The target is a bacterial RNA-binding protein, possibly a single domain of it.

Target sequence: MARGPERIGDVLAQLTARRGFAGIRRAGVCEAAWREAAGELAARYSRVGMIRRGKLEVTVANSTLVQELSFQKPALLKALARLLPDERIQDLRFRVGAID

Starting antibody Fv, numbered sequentially along each chain: VH: EVKLHQSGAELVNPGASVKISCKAPGYSFTSDPMEWVKQRPGHGLEWIGEIDPEDGKTNYNEKFKDKATFTADTSSNTAYMQLSSLTSDDSAVYYCAKLNTKYWGQGTTVTVSS VL: DIELTQSPSSMYASLGERVTITCKASQDIGKSLNWFQQKPGKSPKTLIYHASKLVDGVPSRFSGSGSGQDYSLIISSLEFEDMGIYYCLQFSDKPYTFGGGTKLELK

This is the structural model for those sequences.
Amino acid sequence: MARGPERIGDVLAQLTARRGFAGIRRAGVCEAAWREAAGELAARYSRVGMIRRGKLEVTVANSTLVQELSFQKPALLKALARLLPDERIQDLRFRVGAID
Amino acid sequence: EVKLHQSGAELVNPGASVKISCKAPGYSFTSDPMEWVKQRPGHGLEWIGEIDPEDGKTNYNEKFKDKATFTADTSSNTAYMQLSSLTSDDSAVYYCAKLNTKYWGQGTTVTVSS
Amino acid sequence: DIELTQSPSSMYASLGERVTITCKASQDIGKSLNWFQQKPGKSPKTLIYHASKLVDGVPSRFSGSGSGQDYSLIISSLEFEDMGIYYCLQFSDKPYTFGGGTKLELK
Repeated sequence: MARGPERIGDVLAQLTARRGFAGIRRAGVCEAAWREAAGELAARYSRVGMIRRGKLEVTVANSTLVQELSFQKPALLKALARLLPDERIQDLRFRVGAID
Repeated sequence: EVKLHQSGAELVNPGASVKISCKAPGYSFTSDPMEWVKQRPGHGLEWIGEIDPEDGKTNYNEKFKDKATFTADTSSNTAYMQLSSLTSDDSAVYYCAKLNTKYWGQGTTVTVSS
Repeated sequence: DIELTQSPSSMYASLGERVTITCKASQDIGKSLNWFQQKPGKSPKTLIYHASKLVDGVPSRFSGSGSGQDYSLIISSLEFEDMGIYYCLQFSDKPYTFGGGTKLELK
């Protein structure tokens, strides 16, 4: 039958690809917004994570940069609200960790 | 306004325990570690340790690991420090703070009576 | 543990005077140093972060400098409300440690 498993498999693959593509694009948009908000140097030594309960998680290479960014939170949050209005980011959460 | 509010002064007997609370604004409570600091006259300021309210992970200054216990309650946006087996050396003002920000609690005075 | 040595432990100064308070770390802390002011009966107030950056709302007469092991807090022209105790804090390594404090009194 022309509507058999191959057609169903094509639809499922298409849905999976769209979800994967949307996820990749959304992650890239968040990363670009972070780079614009925090600046190129800070972005090089940090990695944007997920948004959970209104908080954007950012992994940062060292504690000095964590404090630097933490004291800049009001300005960063204002920029992120402009760059990512649909994400409704209320706060930033910084953690020290490996950057790739 | 993002201010930390601590529980009131405590007068306690030697050997007892005390639990100090520190309340933060809801959306910011889990965004940064909560630090605890001790201040005694003549001893300056001492970092007791910290708790990450998001996952409950703690780091204790080795000096205080058998004295202080940190907990956090995200439903009430409140961090706690319990001090056990109190002695006169524990009489101090205790602060909560988010040291990666400018925010400090107002302090809680603990007095261990004779 | 990283030891912070503040100098002087106390001092008297006149209004309008330039005041310098130092903090020496026992090892390189890479500018991971904060300065705090504490007035009697009050909690500490953060003045300077990252050795030299001024917290919003702190008067511009306050500044910080230094790198490696040697750091300074400077008050360019002392005001009456600047009386109190000043502390440095290193956050390079845990446990975080404070300097012993510098008490600043009006001459």

All structures and changes in binding described here are computational predictions, not measurements.

## Candidate 1

VH Ser28→Thr alters a CDR-H1 residue that only grazes target Asp91. Predicted binding is essentially unchanged, and the starting design remains the template. Threonine is just as peripheral, and a new salt bridge between VH Glu54 and target Arg52 brings no evident benefit.

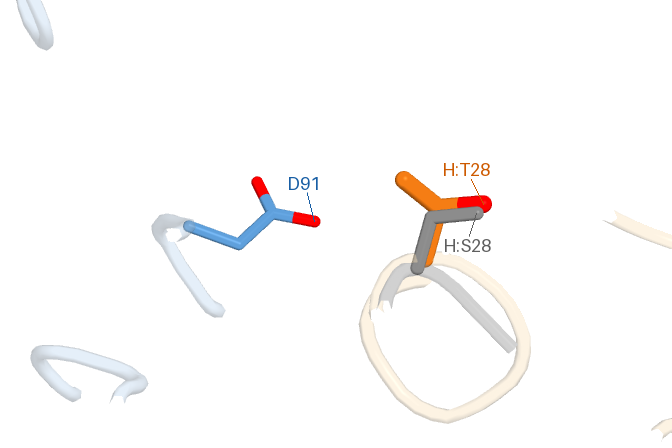
VH Ser28→Thr beside target Asp91, with the old side chain gray, the new one orange and target residues blue. In every panel, a dashed line is a polar contact in that particular model; the text follows the consensus of the predictions, so the two can differ.

## Candidate 2

VH Ser28→Ala removes the hydroxyl from the same position near target Asp91. The predicted effect is negligible, and the template stands. Alanine also grazes Asp91, while VH Ser31 stops packing against target Lys55. The hydroxyl appears to contribute little in this template.

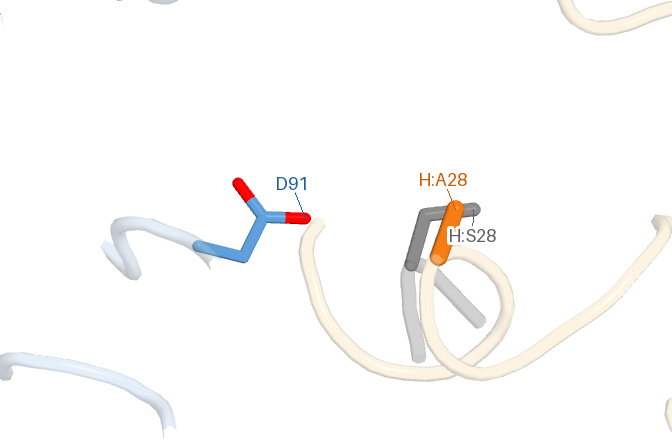
VH Ser28→Ala with target Asp91.

## Candidate 3

VH Asp52→Asn neutralizes a CDR-H2 residue that forms a salt bridge with Arg93, on a target strand. The mutation is predicted to weaken binding and is discarded. No reliable pose emerges. Because asparagine nearly matches aspartate in shape, the missing charge is the likely cause.

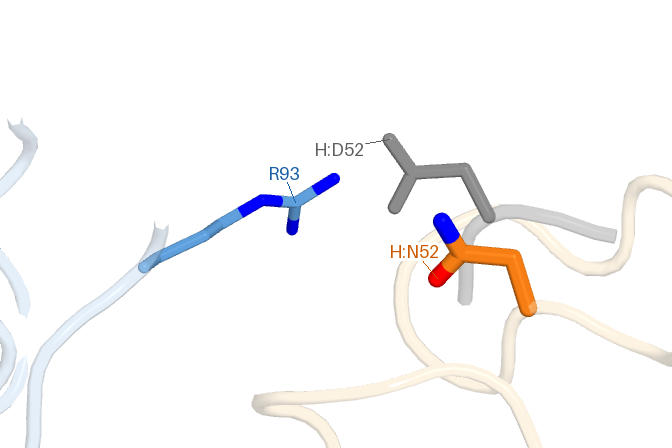
VH Asp52→Asn with target Arg93.

## Candidate 4

VH Asp55→Asn/VL Ser32→Asn/VL Lys53→Glu changes residues that respectively pair with target Arg95, hydrogen-bond to target Thr64, and both pack and form a salt bridge with target Glu68. The result is a large predicted loss, so the template is kept. The complex cannot be modelled with confidence. Removing salt bridges and placing an acid beside Glu68 are plausible causes, although their effects cannot be separated.

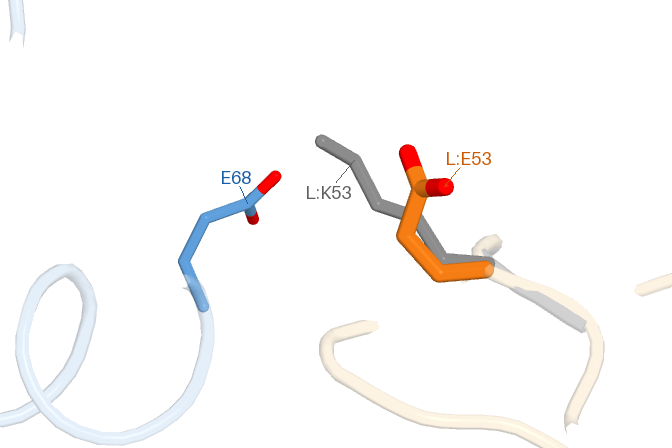
VL Lys53→Glu with target Glu68, superimposed on the template's pose.

## Candidate 5

VL Ser32→Leu replaces a CDR-L1 residue hydrogen-bonded to Thr64, on the target's helical face. Predicted binding stays about level, and the mutation is not adopted. Leucine packs against Thr64, perhaps offsetting the lost hydrogen bond. Elsewhere, VH Asp32 approaches the like-charged target Asp91, and the contacts of VH Ser31 with target Lys55 and VH Leu99 with target Gln67 disappear.

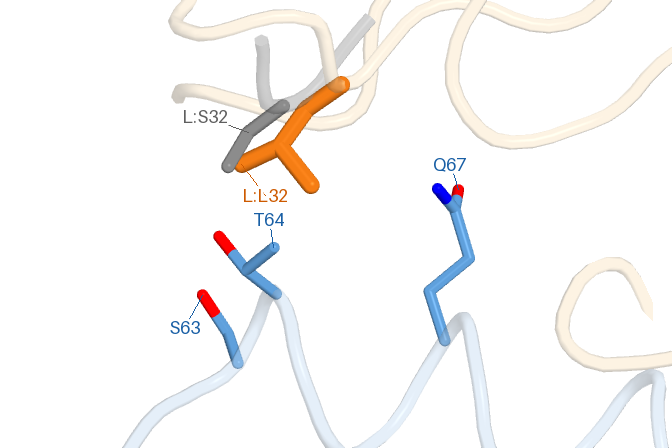
VL Ser32→Leu with target Ser63, Thr64 and Gln67.

## Candidate 6

This candidate carries VH Ser31→Trp/VH Asn100→Ser/VL Tyr49→Val. Ser31 packs against target Lys55 and Asp91 and hydrogen-bonds to the latter. Asn100, in CDR-H3, skims target Val66, Gln67, Ser70 and Phe71, while framework Tyr49 rests on target Glu68 and Phe71. Predicted binding is sharply reduced, and the set is dropped. The pose is uncertain. Tryptophan may crowd a polar site, and valine may be too short to replace the ring, but neither is tested alone.

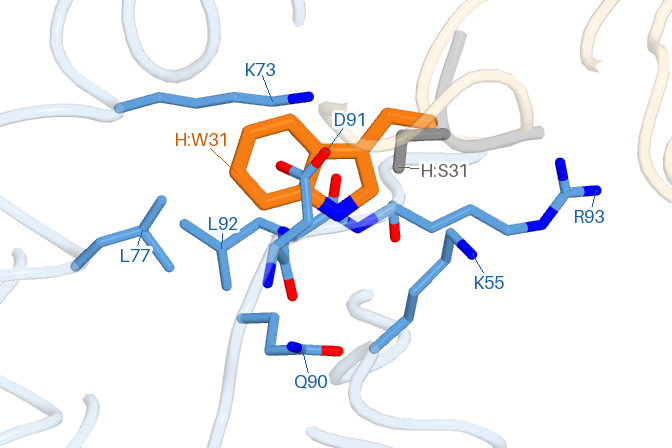
VH Ser31→Trp, overlaid on the template's pose, with target residues including Lys55, Asp91 and Arg93.

## Candidate 7

VH Asn100→Asp adds a charge to the residue lying loosely against target Val66, Gln67, Ser70 and Phe71. A predicted loss follows, leaving the template in place. No dependable pose is obtained. These neighbors are all uncharged, so a carboxylate might give up water without finding a compensating partner.

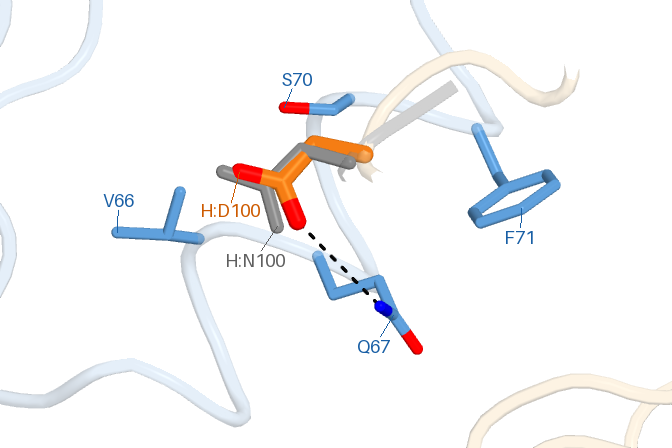
VH Asn100→Asp with target Val66, Gln67, Ser70 and Phe71.

## Candidate 8

VH Asn100→Ala/VL Ser32→Thr/VL Phe91→Leu alters residues along the target's helical face. Asn100 touches it lightly and Ser32 hydrogen-bonds to target Thr64. Phe91, in CDR-L3, packs against target Gln67 and makes a backbone hydrogen bond to target Ser63. The combination is predicted to weaken binding greatly and is set aside. Without a credible pose, the contacts cannot show which mutation is responsible.

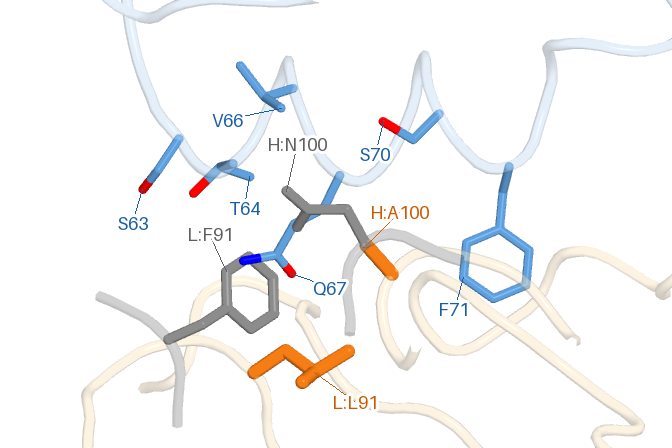
VL Phe91→Leu and VH Asn100→Ala with target residues including Ser63, Gln67 and Phe71.

## Candidate 9

In VH Asp32→Glu/VH Asp55→Thr/VL Tyr49→Met, the original aspartates form salt bridges with target Lys73 and Arg95, respectively, and the tyrosine packs against target Glu68 and Phe71. Predicted binding falls steeply, and the template is retained. The binding mode is unresolved. Lengthening one acid, removing another and exchanging a flat ring for a flexible chain could each contribute.

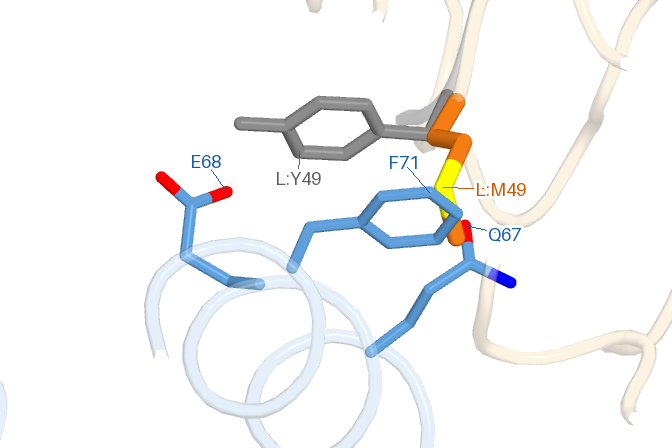
VL Tyr49→Met with target Gln67, Glu68 and Phe71, placed on the template's pose.

## Candidate 10

VL Gly30→Asp adds an acidic side chain to CDR-L1, where glycine makes only glancing contact with target Thr64. No appreciable change in binding is predicted, and the template stays. Aspartate remains equally marginal, suggesting a position too far out to matter much.

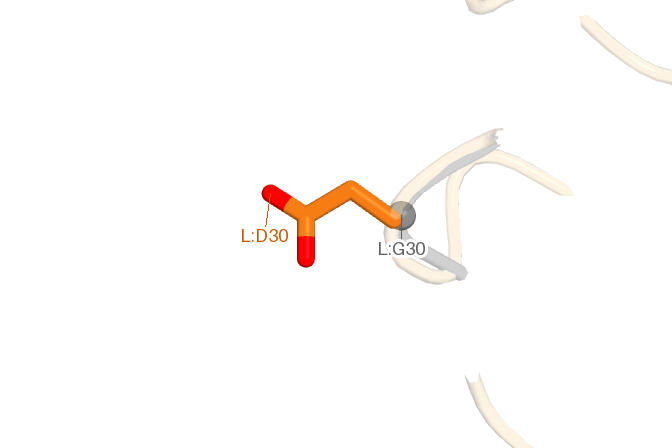
VL Gly30→Asp, with no target residue near enough to be drawn.

## Candidate 11

The mutations are VH Leu99→Gly/VL Val55→Asn/VL Phe91→Leu. Leu99, in CDR-H3, makes a backbone hydrogen bond to target Gln67, and Val55, in CDR-L2, packs against target Phe71. Phe91 lies against Gln67, its backbone bonded to target Ser63. The outcome is a large predicted gain, and this candidate becomes the template.

Gly99 only brushes target Ser70 and Phe71, Asn55 still packs against Phe71, and the Leu91 backbone now hydrogen-bonds to Gln67. VH Asn100 packs against Gln67 and hydrogen-bonds to Ser70, while VH Lys102 bonds to the Phe71 backbone. The salt bridge from VH Asp32 to target Lys73 is lost, as is packing of VL His50 on target Thr64. Reduced bulk may let CDR-H3 settle against the helix. No single mutation can be credited, and Leu91 was also present in candidate 8, a large predicted loss.

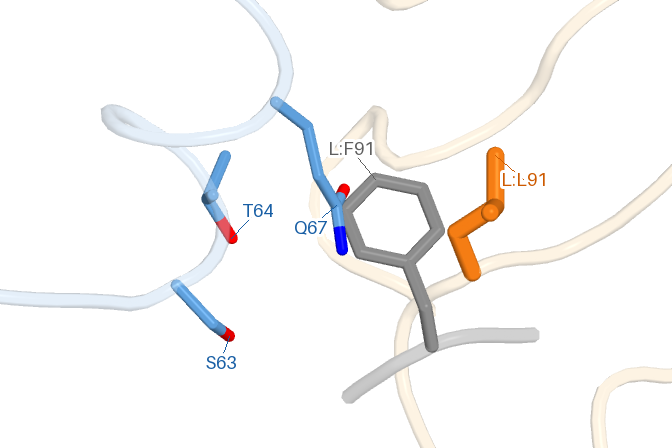
VL Phe91→Leu with target Ser63, Thr64 and Gln67.

## Candidate 12

VL Ser32→Tyr puts an aromatic ring in place of the serine hydrogen-bonded to target Thr64. Predicted binding is greatly reduced, and candidate 11 remains the template. Tyrosine hydrogen-bonds to target Ser63 and Thr64 and packs against both and Gln67, with further packing gained elsewhere. However, VH Asn100 no longer packs on Gln67, and VL Lys53 loses its salt bridge with target Glu68. The ring may win local contacts by shifting the wider interface.

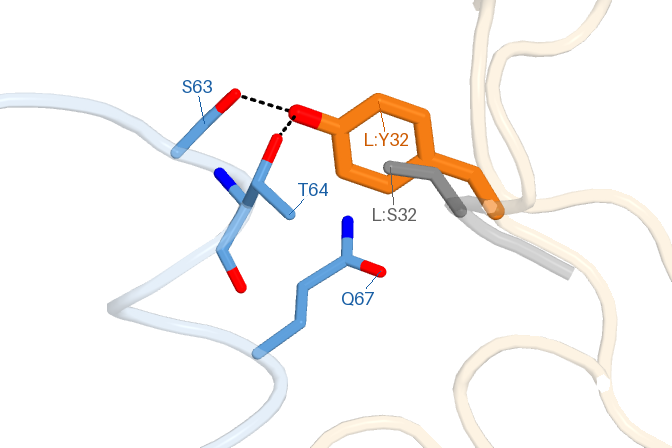
VL Ser32→Tyr with target Ser63, Thr64 and Gln67.

## Candidate 13

VH Tyr27→Leu/VH Asp52→Gly/VL Asp56→Asn combines peripheral changes with one at the salt bridge between Asp52 and target Arg93. In this template, Tyr27 grazes target Lys55, Gln90 and Asp91, and Asp56 grazes target Phe71 and Pro74. The set is predicted to weaken binding markedly and is not kept. No trustworthy pose results. Loss of the Asp52 charge is a likely contributor, consistent with candidate 3.

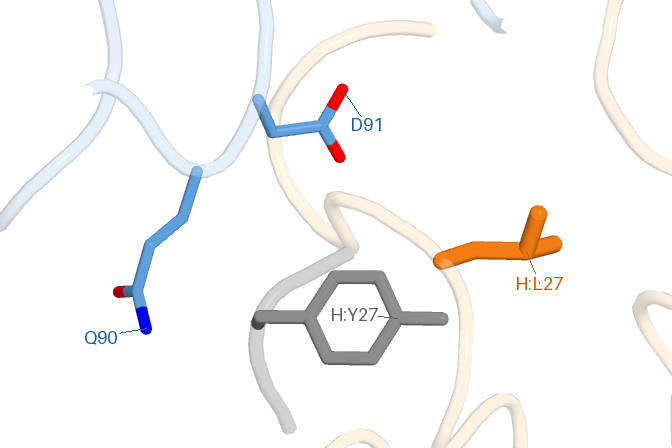
VH Tyr27→Leu with target Gln90 and Asp91, superimposed on the template's pose.

## Candidate 14

In VH Ser28→Lys/VH Thr101→Met/VL Tyr49→Gln, the serine has marginal contact with target Asp91 and the threonine with target Phe71, whereas the tyrosine packs against target Glu68 and Phe71. A large loss is predicted, so the template holds. The pose is again undetermined. Candidates 6 and 9 also replace Tyr49, which suggests that its ring matters, although other mutations accompany it each time.

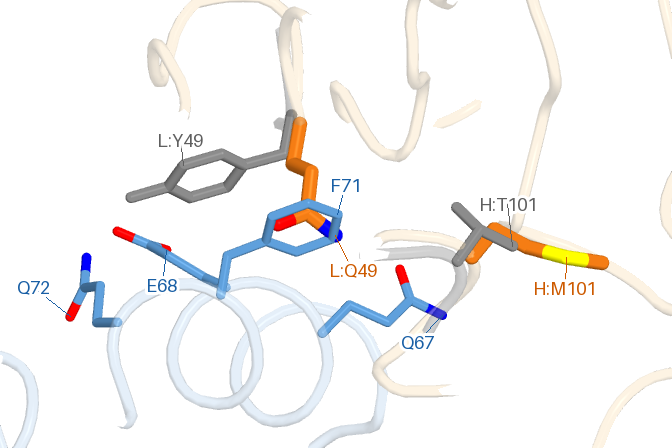
VL Tyr49→Gln and VH Thr101→Met with target Gln67, Glu68, Phe71 and Gln72, overlaid on the template's pose.

## Candidate 15

VL Ser32→Arg introduces a long, positive side chain at the hydrogen bond to target Thr64. Predicted binding is reduced, and the mutation is dropped. Arginine preserves that bond, VL His50 gains one to target Glu68, and VH Ser31 packs against target Asp91. These contacts do not explain the loss, though ordering a flexible, charged chain without an acidic partner may be costly.

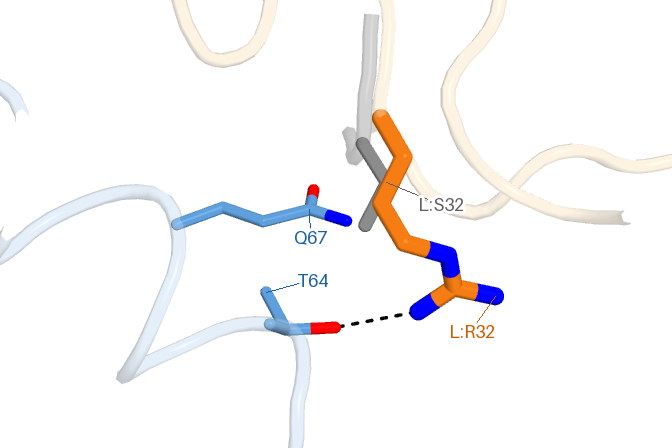
VL Ser32→Arg with target Thr64 and Gln67.

## Candidate 16

VH Ser28→Thr is revisited on the candidate 11 template, where serine still only grazes target Asp91. Here the mutation is predicted to strengthen binding, and it enters the template. Thr28 hydrogen-bonds to Asp91, while VH Tyr27 packs against target Gln90 and Asp91 and makes a backbone hydrogen bond to target Lys55. VH Thr30 loses its bond to Lys55, and VL Lys53 its packing on target Glu68. The contrast with candidate 1 suggests that the intervening mutations position CDR-H1 so that the more constrained threonine hydroxyl can reach Asp91.

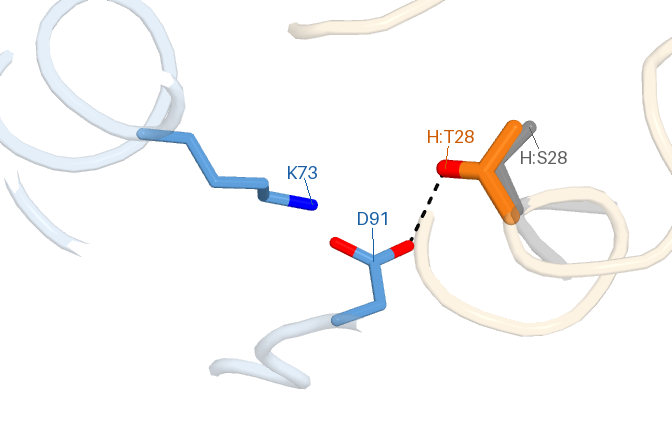
VH Ser28→Thr with target Lys73 and Asp91.

## Candidate 17

The next set is VH Thr28→Ala/VH Asn100→Ser/VL Leu91→Tyr. Thr28 hydrogen-bonds to target Asp91, Asn100 packs against target Gln67 and bonds to target Ser70, and the Leu91 backbone bonds to Gln67. Predicted binding drops substantially, leaving candidate 16 as the template.

Ser100 preserves the asparagine's contacts, but Ala28 cannot bond to Asp91, and Tyr91 trades the backbone bond for packing on target Thr64 and Gln67. VH Tyr27 loses its recent contacts, although VH Thr30 regains target Lys55. Loosening of CDR-H1 and renewed bulk at VL position 91 are both plausible causes.

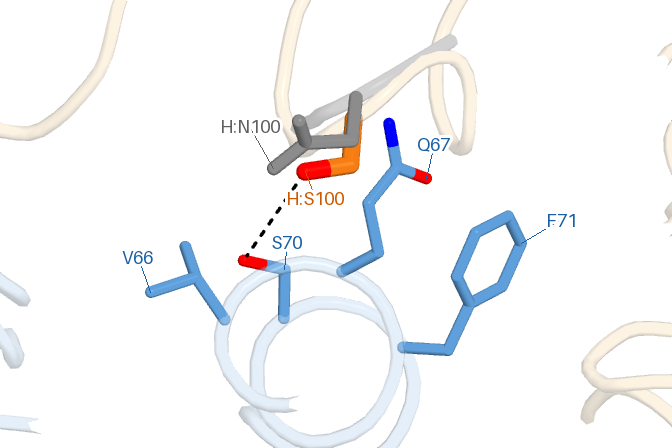
VH Asn100→Ser with target Val66, Gln67, Ser70 and Phe71.

## Candidate 18

VL Tyr96→Trp enlarges a CDR-L3 residue that makes only fleeting contact with target Gln67. Predicted binding is improved, and the mutation is carried forward. Tryptophan has no persistent target contact, but VL Tyr49 gains a hydrogen bond to target Gln72. The effect is probably indirect, perhaps through packing between VH and VL, and the contacts do not establish a mechanism.

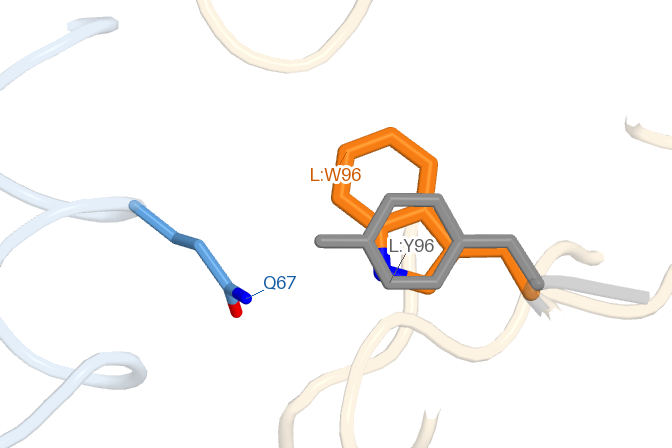
VL Tyr96→Trp with target Gln67.

## Resulting design and target preferences

Candidate 18 is the best design overall, with a confidently modelled interface and a large predicted gain over the start. It carries VH Ser28→Thr/VH Leu99→Gly/VL Val55→Asn/VL Phe91→Leu/VL Tyr96→Trp.

Final sequence: VH: EVKLHQSGAELVNPGASVKISCKAPGYTFTSDPMEWVKQRPGHGLEWIGEIDPEDGKTNYNEKFKDKATFTADTSSNTAYMQLSSLTSDDSAVYYCAKGNTKYWGQGTTVTVSS VL: DIELTQSPSSMYASLGERVTITCKASQDIGKSLNWFQQKPGKSPKTLIYHASKLNDGVPSRFSGSGSGQDYSLIISSLEFEDMGIYYCLQLSDKPWTFGGGTKLELK

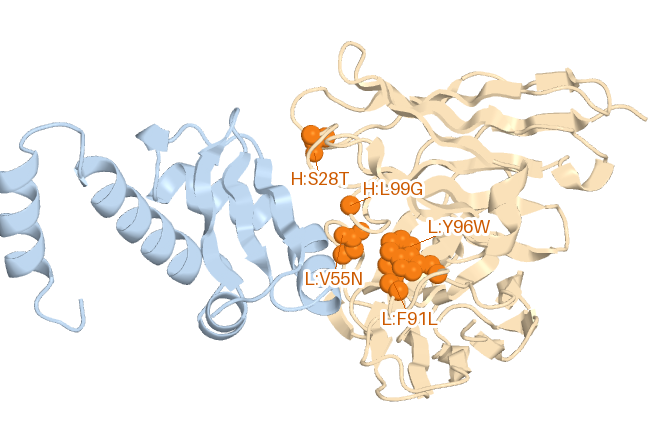
The final complex, with the target pale blue, the binder pale orange and side chains that differ from the start as orange spheres.

On the target's strands, the predictions favor an acid at VH position 52 facing Arg93, supported by VH Glu54. Target Asp91 and Lys55 suit small hydroxyl side chains, supplied by VH Thr28 and Ser31, with VH Tyr27 packing alongside.

On the helical face, the favored arrangement surrounds target Phe71 with VL Thr46, Tyr49 and Asn55 and VH Lys102. Target Glu68 pairs with the positive VL Lys53 and hydrogen-bonding VL His50. Target Gln67 and Ser70 suit a neutral polar residue at VH position 100, and target Thr64 a small hydroxyl at VL position 32. VH Gly99, VL Asn55 and VL Leu91 are favored as a set, and tryptophan at VL position 96 appears to help without steady contact.

The predictions disfavor neutralizing VH Asp52, placing an acid at VH position 100, and putting tyrosine or arginine at VL position 32, even where contacts are added. On evidence from combined mutations only, they also argue against replacing VL Tyr49, reversing the charge of VL Lys53, or adding bulk at VH position 31 or VL position 91.